A methionine on one strand of this DUF1292 domain-containing protein from Clostridium offered a hydrophobic surface to a nanobody (VHH), in a site that also held serines, lysines and a glutamate.

Target sequence: MDFSSLVIMEKDKENGVIKGELGSYSVLEGTNFVKKLYCVDGDVSLFFDTDKDVLEWEFSAIYDLFNVEALTSLGYIVEEFDEEYNPTWVVKFKFDEEHEEMRAVLNEVCSIIDKQMKKVFEDIKGKEEDYK

Starting nanobody sequence: EVQLVESGGGVVQPGGSLRLSCAASGFTVSDAFLYWYRQAAGIERELIASITNTGSTNYVDSVKGRFTISRDNSENTMYLQMNSLRAEDTGLYYCAAYLFGPDIPEILYWGQGTLVTVSS

In silico complex, binder last:
Amino acid sequence: MDFSSLVIMEKDKENGVIKGELGSYSVLEGTNFVKKLYCVDGDVSLFFDTDKDVLEWEFSAIYDLFNVEALTSLGYIVEEFDEEYNPTWVVKFKFDEEHEEMRAVLNEVCSIIDKQMKKVFEDIKGKEEDYK
Amino acid sequence: EVQLVESGGGVVQPGGSLRLSCAASGFTVSDAFLYWYRQAAGIERELIASITNTGSTNYVDSVKGRFTISRDNSENTMYLQMNSLRAEDTGLYYCAAYLFGPDIPEILYWGQGTLVTVSS
């Protein structure tokens, strides 16, 4: 059984309390990397990380080599969120009330995350000495 | 460590009743938002019922009046009582939990689902 769903939760901008779900969307791949997904005043924030613990040198290498341009070239805002144990980023985009349009954005973002996460773990191989 | 296990699915005639259970571990059900979703073949999973950490409930129109979500904090279990079942209620039923708190992913956690078949 191959099912993945992401839910966008509405978060109150003044007190941060989760108000409830805005929508649930079938996403084909990459959902395992998503760690938070919420909307504040129409602005969606999708947090993703490496989905596994990384070594200290890998932390720096992954932040350096992860291809954020794969997302930013499509108009997404991507920021590092270095308050976590593992490399973490936030992707920002607008909430779309049209279900299929929002689902398409989530699928695009998560597909790119999946591909680029696999790529970065290959790209860091042999680079330990550069990040010690 | 967070785990949700559904049970109670089966085959039932139209007009019949079933009670689904969702046993939770790794968190306390009274600290979460809890949900039932269902998925018919070939369509996207849909939310059908919710209960907040304070006990407030909500239902989609197609099940309102027929289905009741509840929880038992002493058993750490959520339930879905389904009455007046119809053929269109056939599908895979999932429980889900949204957890809050420091140092925990703030996403839905899903069970594996339990199959309900309403035979005509």

All structures and binding outcomes were computed, and none was measured. Numbering runs sequentially along each chain and follows no antibody scheme. Each variant was compared with the parent sequence, the best design up to that point.

## Variant 1: position 105

The replacement P to Q at position 105 changed a CDR3 proline that rested against target K35. Predicted binding was greatly reduced. The complex could not be modelled reliably, but proline restricts the backbone and may have held the loop in a useful shape.

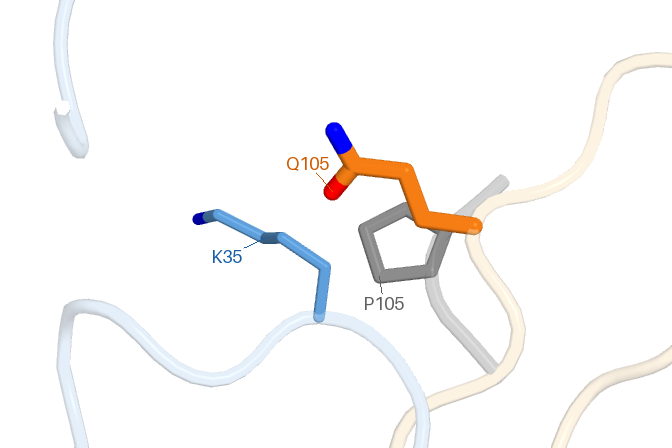
P to Q at position 105 beside target K35, with the old side chain gray, the new one orange and target residues blue. Each close-up shows one of several predicted models, with close polar atoms joined by dashes; the discussion ignores those that don't recur across predictions.

## Variant 2: positions 100 and 106

In CDR3, F to V at position 100 accompanied E to Y at position 106. F100 had no persistent target contact, while E106 lay against target K36 and hydrogen-bonded to K35, backbone to backbone. Predicted affinity was lower. No dependable pose emerged, and the effects of the replacements could not be separated.

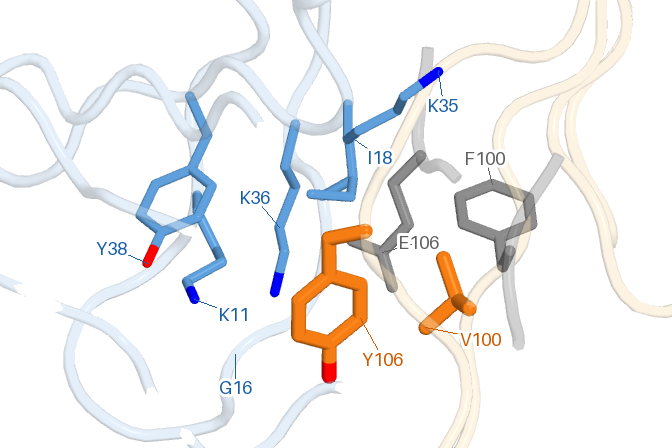
F to V at position 100 and E to Y at position 106, with target K11, I18, K35 and K36.

## Variant 3: positions 106 and 108

E to D at position 106 shortened the residue beside target K35 and K36, and L to I at position 108 reshaped the CDR3 residue touching target V7. The pair was predicted to be strongly deleterious. The nanobody's placement became uncertain, although both replacements preserved chemical character.

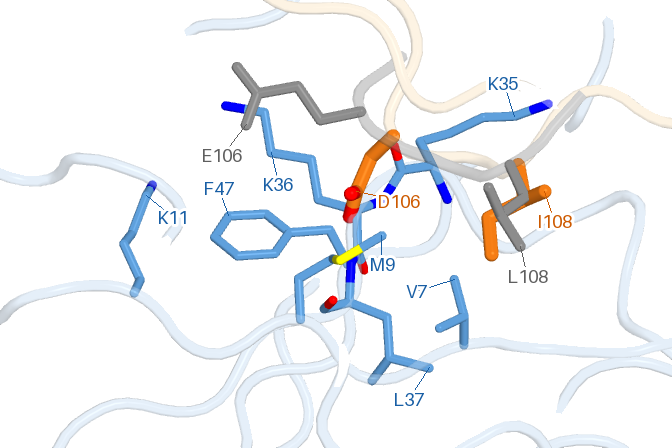
E to D at position 106 and L to I at position 108, overlaid on the parent pose near target V7, K35 and K36.

## Variant 4: position 35

Y to T at position 35 replaced a CDR1 tyrosine that touched target M9 and hydrogen-bonded to target E21. Predicted binding was reduced. There was no trustworthy pose to inspect, but threonine was probably too short to reach those partners despite retaining a hydroxyl.

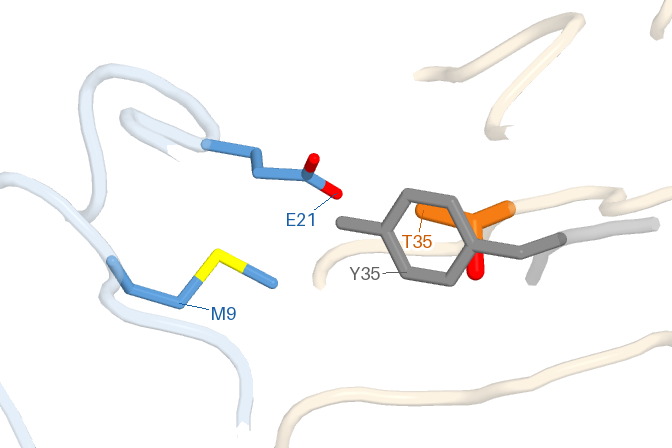
Y to T at position 35, with target M9 and E21.

## Variant 5: positions 98 and 106

This variant combined Y to F at position 98 with E to Y at position 106. Y98 in CDR3 leaned on target M9 and I18, and E106 met target K35 and K36. Predicted affinity was much lower. Without a reliable model, the loss could not be apportioned between the two positions.

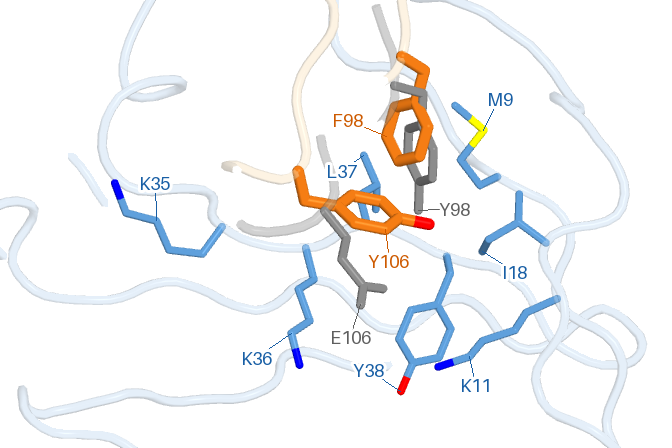
Y to F at position 98 and E to Y at position 106, with target M9, I18, K35 and K36.

## Variant 6: position 106

E to D at position 106 came alone, altering the residue that paired with the backbone of target K35 and touched K36. It was predicted to be strongly deleterious, and no clear binding mode was found. Because aspartate keeps the charge, the result suggested that glutamate's length or backbone preferences mattered.

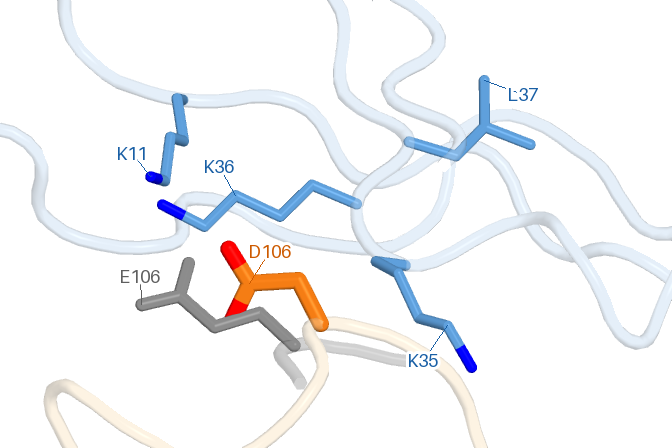
E to D at position 106, with target K11, K35, K36 and L37.

## Variant 7: position 33

F to W at position 33 enlarged a CDR1 ring that sat against target I18. Predicted binding was improved, and this variant became the parent sequence.

W33 reached target M9 and K19 as well as I18, so the broader indole probably covered this patch more fully. Elsewhere, binder E106 gained a salt bridge to target K11, and binder W110 gained contact with target V7 and a hydrogen bond to the S5 backbone. Binder Y35 and R45 lost their respective contacts with target M9 and F3.

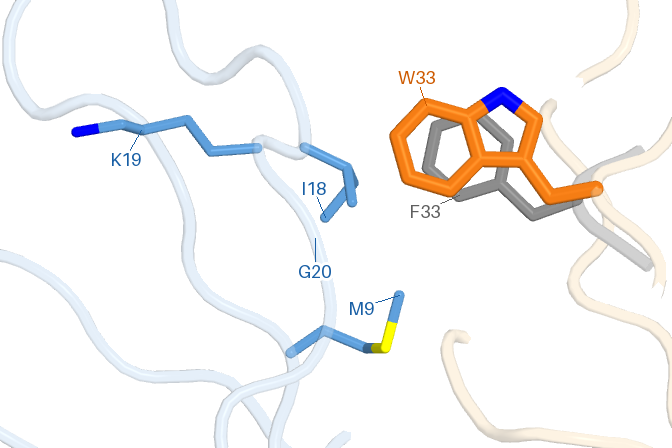
F to W at position 33, with target M9, I18, K19 and G20.

## Variant 8: position 106

E to D at position 106 was repeated with W33 present. The glutamate now formed a salt bridge with target K11 alongside its K35 and K36 contacts. Predicted affinity was again much lower. The pose was unresolved, but a shorter side chain might have struggled to reach K11 while the backbone stayed paired with K35.

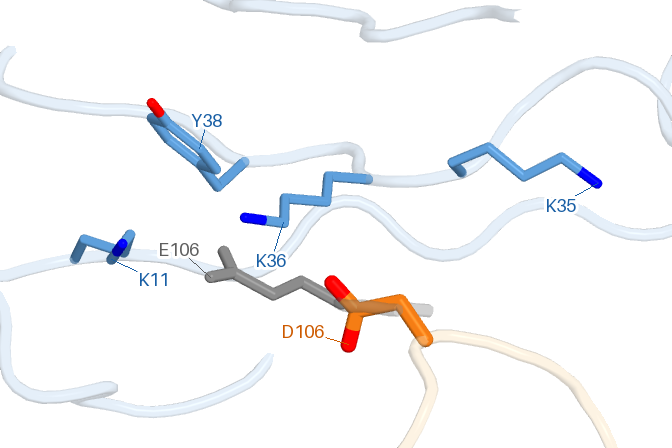
E to D at position 106, with target K11, K35, K36 and Y38.

## Variant 9: positions 54 and 99

T to G at position 54 in CDR2 came with L to I at position 99 in CDR3. Neither original residue consistently touched the target. The combination was predicted to be beneficial, and both replacements were carried forward. G54 and I99 also lacked stable target contacts, so direct contacts did not explain the gain, and neither could be credited alone.

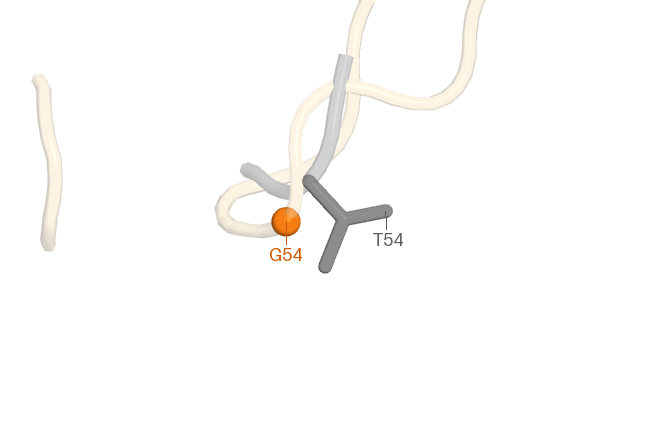
T to G at position 54, with no target residue near enough to be drawn.

## Variant 10: positions 98 and 107

Y to F at position 98 was paired with I to K at position 107. Y98 contacted target M9 and I18, while I107 in CDR3 lay along target V34, K35 and K36. Predicted binding was sharply reduced.

F98 kept the tyrosine's partners, but K107 gave up the isoleucine's packing and placed a positive charge near target K35. Binder E106 also lost a salt bridge that it had made with target K36 in the parent sequence. Repulsion was a plausible cause, although neither replacement was tested alone.

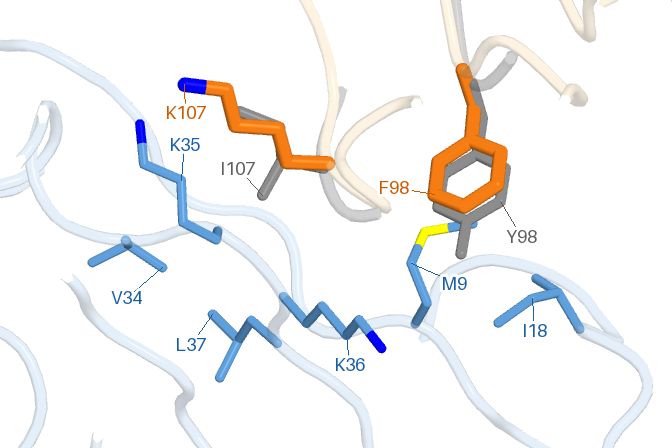
Y to F at position 98 and I to K at position 107, with target M9, I18, V34, K35 and K36.

## Variant 11: positions 98 and 105

Y to V at position 98 and P to L at position 105 replaced the ring on target M9 and I18 and a proline that only grazed target K35. Together they were predicted to be highly deleterious. No convincing pose remained; lost aromatic packing, a looser loop or both could have been responsible.

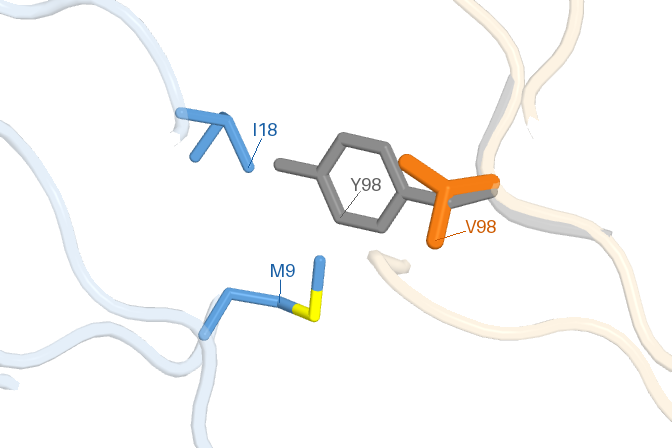
Y to V at position 98, overlaid on the parent pose beside target M9 and I18.

## Variant 12: position 106

E to Q at position 106 exchanged an acid for an amide. E106 by then formed salt bridges with target K11 and K36, and backbone hydrogen bonds with K35 and L37. Predicted affinity was far lower, and the nanobody could not be placed with confidence. Glutamine is about as long as glutamate, so this result and those for aspartate suggested that both charge and reach mattered.

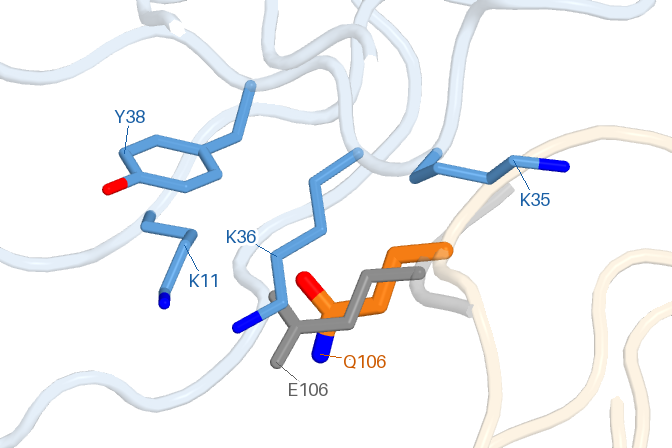
E to Q at position 106, with target K11, K35, K36 and Y38.

## Variant 13: position 108

L to V at position 108 shortened the side chain resting on target V7. Predicted affinity was higher, and the replacement joined the parent sequence.

V108 still touched V7. In the framework, binder E44 regained a hydrogen bond to the backbone of target S26, and binder R45 came against target S5. The smaller residue may have let the framework settle closer while preserving the hydrophobic contact.

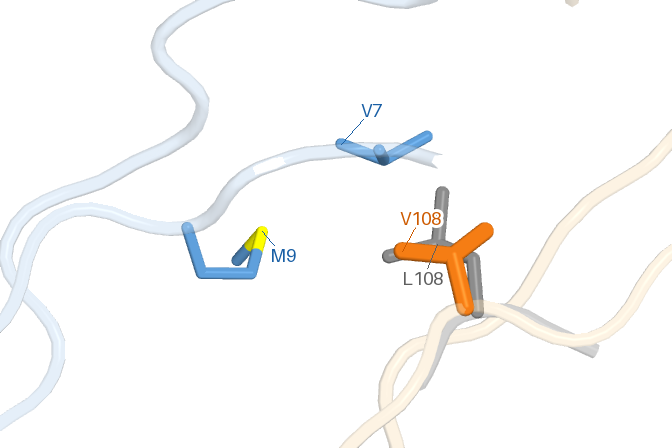
L to V at position 108, with target V7 and M9.

## Variant 14: positions 35 and 105

Y to T at position 35 was combined with P to V at position 105. Y35 touched and hydrogen-bonded to target E21, and P105 lay against target K35. Predicted binding was greatly reduced, with no reliable pose. The threonine had already been unfavorable alone in an earlier parent sequence, but the valine's share remained unknown.

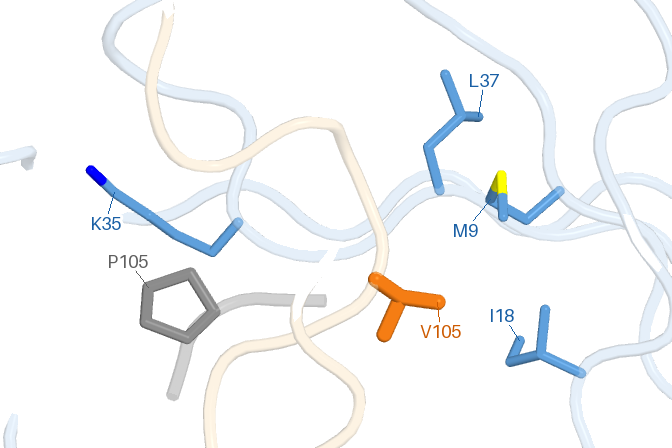
P to V at position 105, overlaid on the parent pose with target M9, I18, K35 and L37.

## Variant 15: position 98

Y to L at position 98 put an aliphatic side chain in place of the ring against target M9 and I18. This was predicted to be strongly deleterious.

L98 kept those partners, but binder W33 lost contact with M9, and binder E106 lost its salt bridge to target K36 and its backbone bond to L37. The tyrosine may therefore have helped position both CDR1 and CDR3, which hydrophobicity alone did not achieve.

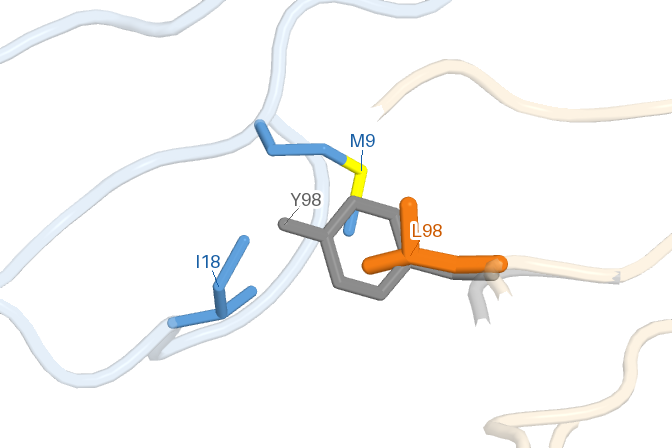
Y to L at position 98, with target M9 and I18.

## The best design and what the predictions favored

Variant 13 was the best overall, with a confidently modelled interface and predicted binding greatly improved over the start. It carried F to W at position 33, T to G at position 54, L to I at position 99 and L to V at position 108.

Final nanobody sequence: EVQLVESGGGVVQPGGSLRLSCAASGFTVSDAWLYWYRQAAGIERELIASITNGGSTNYVDSVKGRFTISRDNSENTMYLQMNSLRAEDTGLYYCAAYIFGPDIPEIVYWGQGTLVTVSS

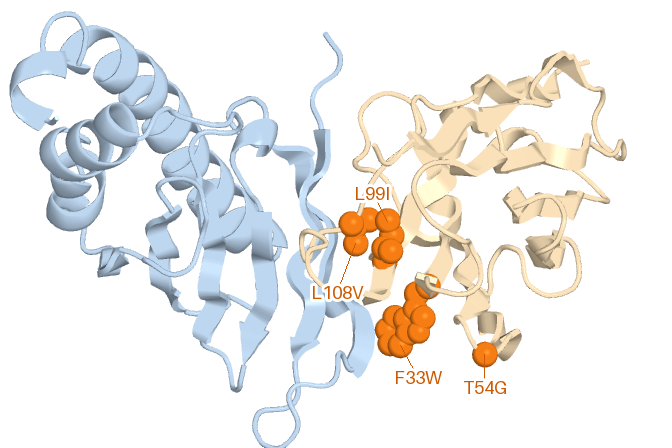
The final complex, with the target pale blue, the binder pale orange and side chains that differ from the start as orange spheres.

The predictions favored large aromatics over target M9 and I18, supplied by binder W33 and Y98, and a tyrosine at position 35 to reach target E21. In CDR3 they favored glutamate at 106, bridging target K11 and K36 while pairing with the strand backbone, and a compact valine at 108 against target V7. Binder P105 and I107 packed along the lysine-bearing strand, though the evidence for I107 came from a paired replacement. G54 and I99 were supported only as a pair.

The framework contributed too, with binder E44 against target S26, H99 and R103, and binder W110 against target S5 and V7, but neither was varied. The changes to avoid, by these predictions, were shortening or neutralizing E106, removing the ring at 35 or 98, replacing P105 and, probably, placing a positive charge beside target K35.